# Design review of a minibinder for aminoglycoside N(6')-acetyltransferase type 1

The target is aminoglycoside N(6')-acetyltransferase type 1 from Phycisphaerae, a member of an enzyme family that acetylates aminoglycoside antibiotics. Its site spans helices, strands and loops, and mixes many acidic side chains with tyrosines and small polar residues.

Target sequence: MNIQPYTPTHRAAWLTMRGALYEEEDLNHLDDEIEEITTTGKINGQPYACLLAIDEDERAIGFIELSLRSTAEECTSSPVVYVEGWYVQPDARQRGVGRALMNAACDWGRERGCTEMGSDTQHFNTLSYKAHLAIGFEDAGLVRHFRRSI

Starting binder, 92 residues: MLSREEIAREIDRALRPLREESRRYFEEIARTGDPKEIRRLYNRWRRLIKIGKYGELGEWMLRLLMENGYSFEEAREIMAEVWRRFYSEFER

Backbone model:
């Protein structure tokens, strides 16, 4: 398993995994974002990157999407590397893929001057969040934010 | 240098498009009775706000404040208040 920056040969895999992560059936919007990220290095002016986990069969088995933010919740430095999305294919879980992606994200941030990484619970708990809404819970707008030094 | 009141007016003007788009999402949510569609619309709205908050609009707001005499820490606190007030327009 190898962690590497996105390359065009993996666009379809990245798009499929983004659809799974965000539970979105209309992939056109997600693909438009990929186009903007890959042609500009940004999304809406925000520096942005995708790192992929590739297995021995050249299959993309996970990704992590990163932005560079001037401010982030509960972080006090600037810039901050922020985890915008994190996903591991179900059949590749519990094999250290998620940790390898996070380690590479920390390196990506350090190379860009970051001393903090930010994240929030919605990116890591999408299935739980959707399950609660599906059974009639209302979202109160509460978001748990995480930070770590890097 | 702009006064505090002038800065507040510039921020309010800049938020207007995002506020209008947010209003459209909540009007559509109010019209639908399908829980699955409500979840989809709410998730898209949350993404819209995140992109606005941390993208070009957020970068502009931070620069506006710091160019007009606020420290980085003061600007962060003011921006947090701006977004807190923005959310309160839709979470009633």
């Amino acid at each position: 398993m190898n962690i590497q920056p996105y390359t065009p040969t993996h666009r379809a895999a990245w798009l499929t995994m983004r659809g799974a992560l965000y539970e979105e059936e209309d992939l056109n919007h997600l693909d438009d974002e990929i186009e903007e990220i890959t042609t500009t290095g940004k999304i809406n002016g925000q520096p942005y990157a995708c790192l992929l986990a590739i297995d021995e069969d050249e299959r993309a088995i996970g990704f992590i999407e990163l932005s560079l933010r001037s401010t982030a919740e509960e972080c006090t430095s600037s810039p901050v590397v922020y985890v915008e999305g994190w996903y591991v294919q179900p059949d590749a879980r519990q094999r250290g893929v998620g940790r390898a992606l996070m380690n590479a994200a920390c390196d990506w941030g350090r190379e860009r001057g970051c001393t903090e990484m930010g994240s929030d619970t919605q990116h890591f708990n999408t299935l739980s969040y959707k399950a609660h809404l599906a059974i009639g819970f209302e979202d109160a707008g509460l978001v748990r934010h995480f930070r770590r030094s890097i | 240098m702009l006064s505090r009141e002038e800065i507040a007016r510039e921020i309010d003007r800049a938020l207007r498009p995002l506020r209008e788009e947010s209003r459209r999402y909540f009007e559509e949510i109010a019209r639908t009775g399908d829980p699955k569609e409500i979840r989809r619309l709410y998730n898209r709205w949350r993404r819209l706000i995140k992109i606005g908050k941390y993208g070009e609009l957020g970068e502009w707001m931070l620069r506006l404040l710091m160019e007009n005499g606020y420290s980085f820490e003061e600007a962060r606190e003011i921006m947090a208040e701006v977004w807190r007030r923005f959310y309160s327009e839709f979470e009633r």

At the start, binder helix 2 presents basic side chains to target E24, E25, E33 and D120. Helix 3 meets target N44, S70 and T71, while helix 4 rests against target T71 and S78.

All structures and changes in binding described here come from computation, not measurement. Each variant makes one swap in the incumbent, the best design so far. Residues belong to the binder unless marked as the target's.

1. The swap is E to A at position 59 in helix 3, where the glutamate hydrogen-bonds to target S70. In this variant, predicted recognition of the target is poorer than in the incumbent. No reliable pose emerges, so the new contacts are unknown, but alanine's inability to form a side-chain hydrogen bond is a plausible cause.

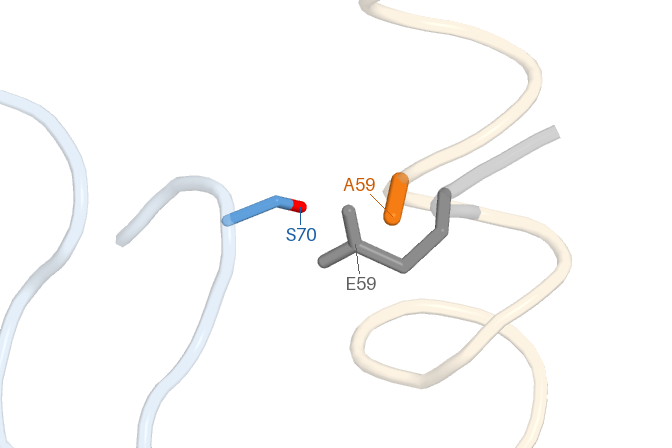
E to A at position 59 beside target S70, with the old side chain gray, the new one orange and the target blue. The close-ups each come from a single predicted structure, whose polar contacts are dashed; a bond that most other predictions lack is treated as absent in the text.

2. R to S at position 46 shortens a helix 2 residue that only grazes target Q122 and V143. Taken on its own, the swap appears binding-neutral in the prediction, and it is not kept. Serine still brushes target Q122, and the arginine probably contributes little in this pose.

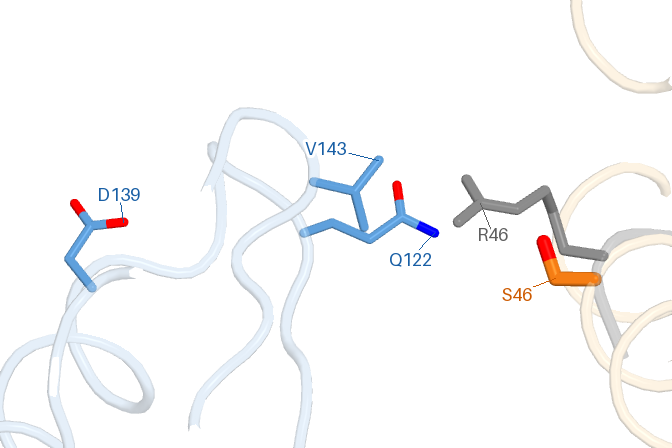
R to S at position 46, with target Q122, D139 and V143.

3. E to D at position 91 trims a loop residue near the binder's end, in marginal contact with target G141. The binder is predicted to perform like the incumbent, which stays. Aspartate makes no lasting contact, suggesting that the original touch is dispensable.

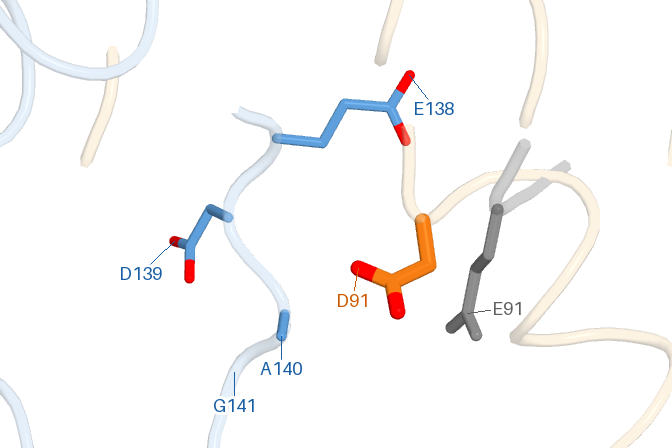
E to D at position 91, with target E138 through G141.

4. Here F to L at position 72 is examined, replacing a helix 4 ring that lies against target T71 and S78. Predicted binding is diminished by it. The complex cannot be placed with confidence, so it is only an inference that leucine covers this patch less well than the broad ring.

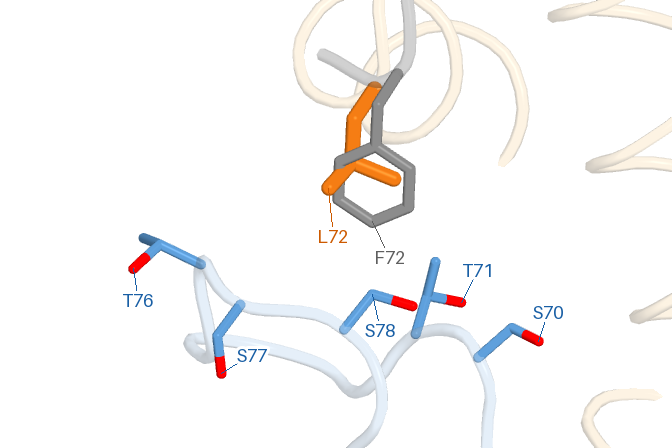
F to L at position 72, with target S70, T71 and T76 through S78.

5. E to Q at position 59 removes the charge from the side chain that hydrogen-bonds to target S70. This form is expected to grip the target about as tightly, and the incumbent stays. Glutamine bonds instead to the backbone of target G45. Together with the alanine result, this suggests that hydrogen bonding matters here more than charge.

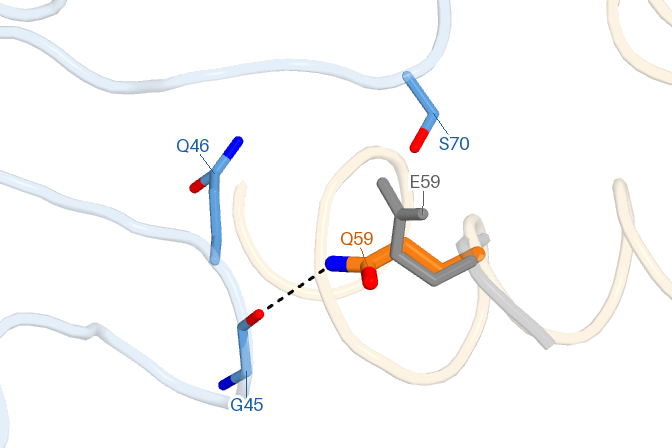
E to Q at position 59, with target G45, Q46 and S70.

6. K to R at position 50 alters a helix 2 residue that forms a salt bridge with target D120 and sits near the like charge of target R69. Predicted recognition improves, and this variant becomes the incumbent. Arginine lies against target E84, pairing with its charge and hydrogen-bonding to its backbone, though it nears the positive target R18. The pose shifts, bringing Y42 onto target F124 and taking R76 off target T71. Arginine's longer reach and broad, hydrogen-bonding head probably suit target E84.

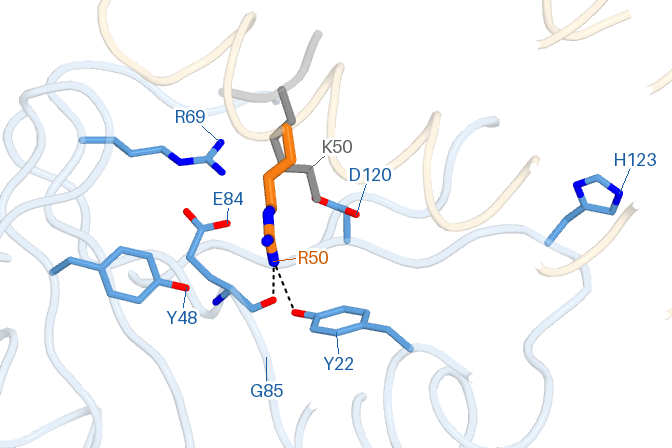
K to R at position 50, with target residues including R69, E84 and D120.

7. R to A at position 39 truncates a helix 2 side chain salt-bridged to target E23. By itself, the swap is predicted to disfavor binding. Alanine hardly reaches target E23, and R50 now lies near the like-charged target R69. Losing the charge pair is the likeliest cost.

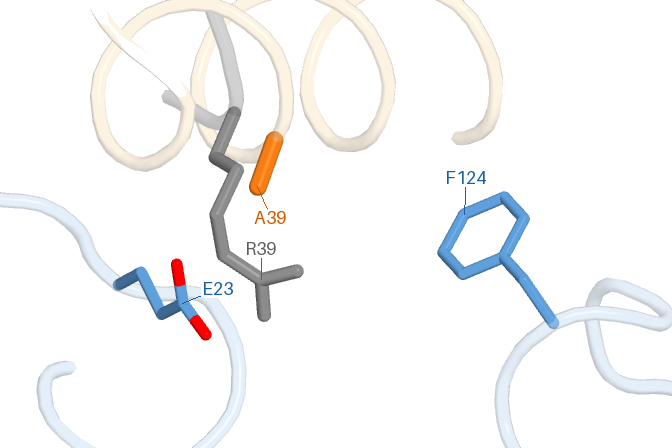
R to A at position 39, with target E23 and F124.

8. S to Q at position 88 lengthens a helix 4 residue with no persistent target contact. As modelled, the binder underperforms the incumbent. Glutamine finds no partner either, while R50 loses its packing against target E84 and approaches target R69. The effect may be indirect, since local contacts do not explain it.

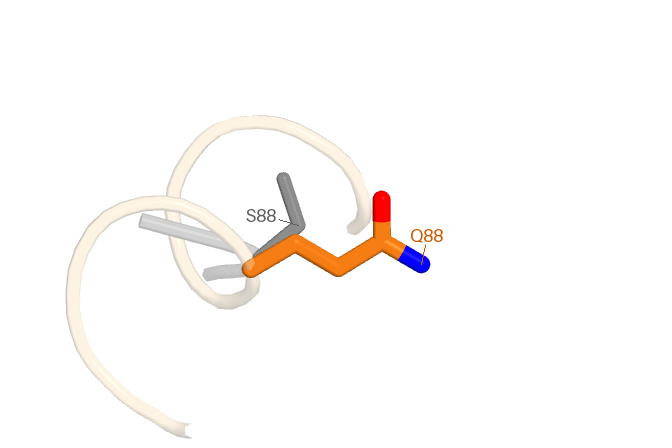
S to Q at position 88, with no target residue close enough to draw.

9. Here E to N at position 56 is examined, in helix 3, where the glutamate rests against target N44 and the two backbones share a hydrogen bond. Predicted binding is greatly enhanced, and this variant, retaining R50, becomes the incumbent. Asparagine also nestles against target N44 and bonds to its backbone. The pose shifts: R46 bonds to the backbone of target E84 and I51 meets target Y48, although R50 loses its packing against target E84 and nears target R69. A shorter, neutral side chain may let the binder settle better into this acidic site.

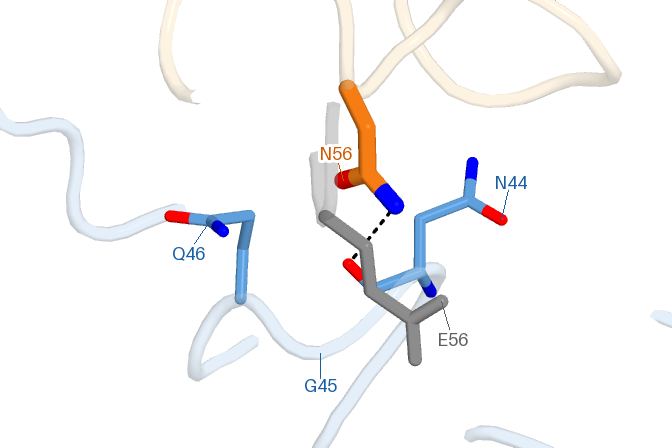
E to N at position 56, with target N44, G45 and Q46.

10. G to N at position 52 adds a side chain in the loop after helix 2, where the backbone hydrogen-bonds to target N44. This form is predicted to grip the target far less tightly. Asparagine only skims target N44, and the pose shifts. N43 loses its contacts with target Y22, R39 loses its packing against target E23, and R47 nears the like-charged target R18. New contacts, K53 with target E73 and Y54 with target R69, seem not to compensate. The loop probably needs glycine's small size or flexibility.

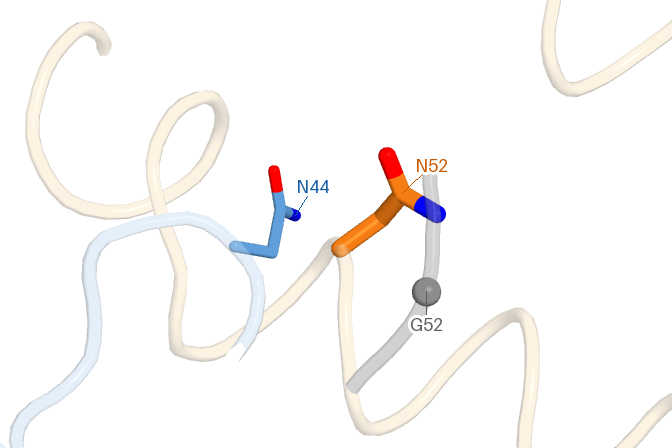
G to N at position 52 beside target N44, with the old binder laid onto the new pose.

11. K to R at position 36 changes a helix 2 residue salt-bridged to target E25. Computed recognition is about equal to that of the incumbent, which stays. Arginine touches and pairs with both target E23 and E25. Lysine may already supply the charge that matters, with R39 serving target E23.

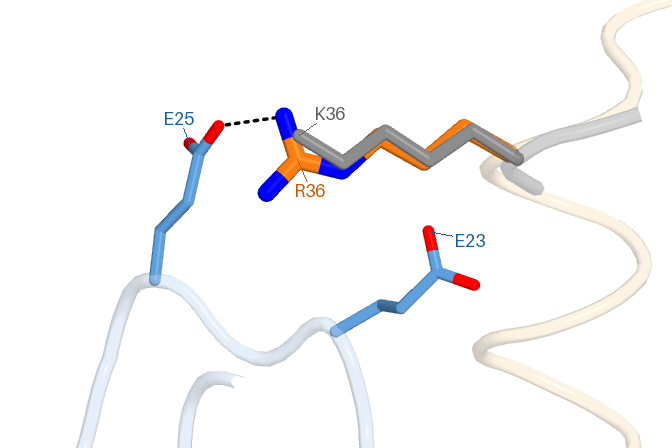
K to R at position 36, with target E23 and E25.

12. Y to H at position 87 replaces a helix 4 ring that has no stable contact with the target. Taken alone, it appears neutral for predicted binding and is not kept. Histidine is likewise unengaged, which probably explains the tolerance.

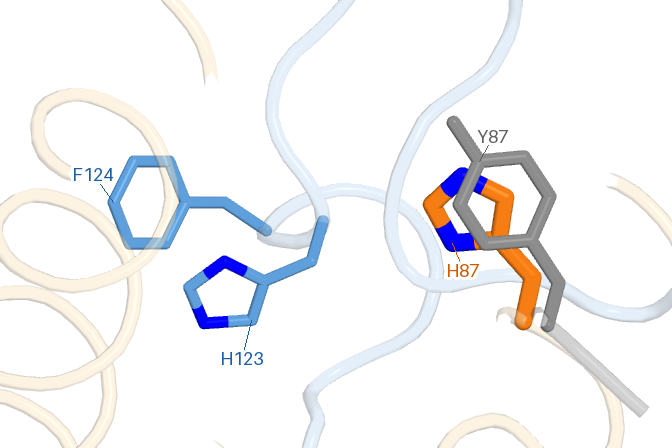
Y to H at position 87, with target H123 and F124.

13. R to Y at position 40 replaces a helix 2 arginine lying along target E23 and E24. The binder is computed to underperform the incumbent. Tyrosine keeps only the contact with target E24. R44 loses its packing against that residue, R46 its bond to the backbone of target E84, and R47 its contact with target L30. A rigid, neutral ring probably suits this acidic loop less well than a flexible, positive chain.

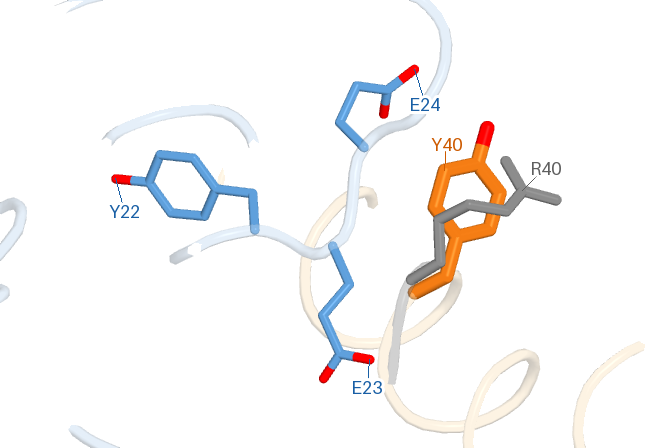
R to Y at position 40, with target Y22, E23 and E24.

14. Here A to I at position 30 is examined, at a helix 1 site without sustained target contact. Predicted binding is greatly diminished. Isoleucine makes no steady contact either, yet the pose shifts. R40 pairs with target E24, and R47 bonds to target Y22 while nearing target R18. Meanwhile N43 loses its packing against target Y22, R44 its packing against target E24, and R46 its bond to target E84. The branched bulk may disturb how the binder's helices fit together.

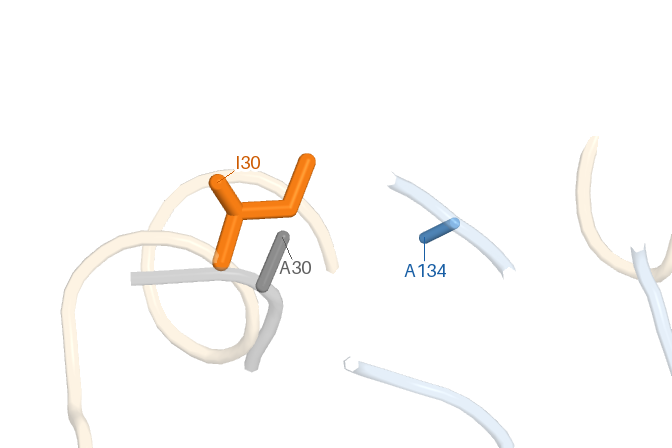
A to I at position 30 with target A134, the old binder laid onto the new pose.

15. R to H at position 76 changes a helix 4 residue that leans on target T76. This form is expected to grip the target less tightly. Histidine instead hydrogen-bonds to the backbone of target C75, which apparently does not make up for the longer side chain's packing.

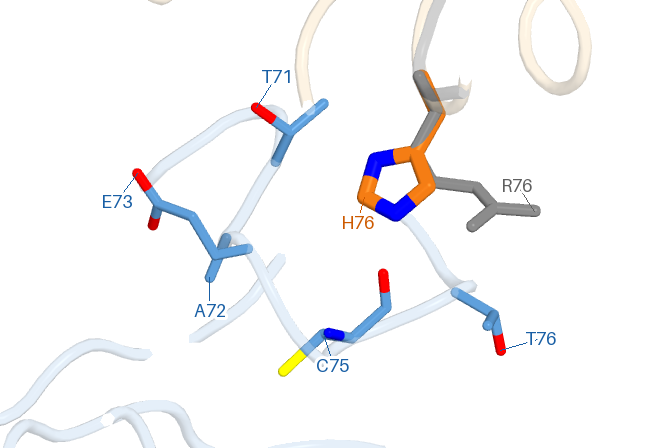
R to H at position 76, with target residues including E73, C75 and T76.

16. Y to F at position 87 removes the hydroxyl from the helix 4 tyrosine, which has no steady target partner. Predicted recognition roughly matches that of the incumbent, which stays. Phenylalanine grazes target H123 and L127, and E91 meets target T126, contacts probably too peripheral to matter.

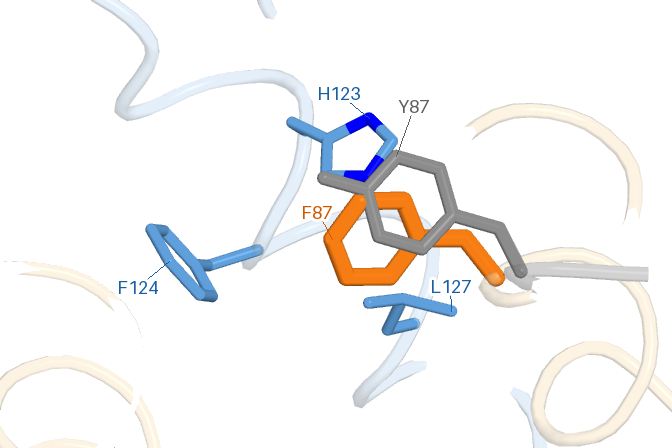
Y to F at position 87, with target H123, F124 and L127.

The best design overall carries K to R at position 50 and E to N at position 56. It is predicted to bind far better than the start, with a confidently modelled interface.

Final binder: MLSREEIAREIDRALRPLREESRRYFEEIARTGDPKEIRRLYNRWRRLIRIGKYGNLGEWMLRLLMENGYSFEEAREIMAEVWRRFYSEFER

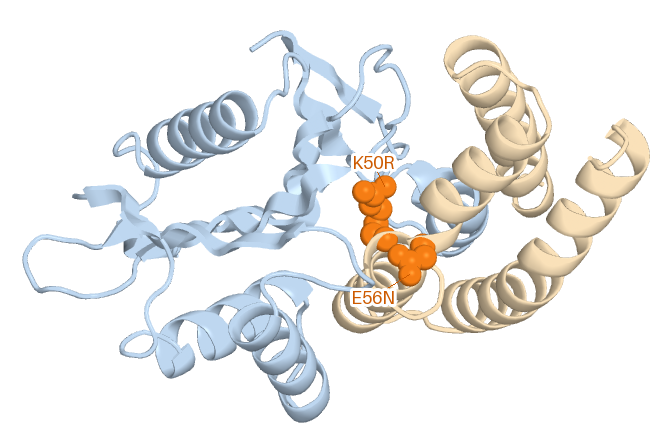
The final complex, with the target pale blue, the binder pale orange and the changed side chains R50 and N56 as orange spheres.

The predictions favor a basic helix 2 facing the target's acids: K36, R39, R40 and R44 along target E23 to E25, R46 at target D120, and R50 at target E84. Arginine is preferred to lysine at position 50, while either serves at 36. Y42, N43, R47 and I51 add packing against a surface that includes target F124, Y22 and Y48, though no swap tests them directly.

Near target N44, the predictions favor glycine at 52 and asparagine over glutamate at 56. Toward target S70 to S78, they favor a hydrogen-bonding glutamate or glutamine at 59, phenylalanine over leucine at 72, and arginine over histidine at 76. Position 87 tolerates the other rings tried. They argue against removing the charge at 39 or 40, adding a side chain at 52, or adding bulk at 30 or 88, where a swap can weaken predicted binding without steadily touching the target.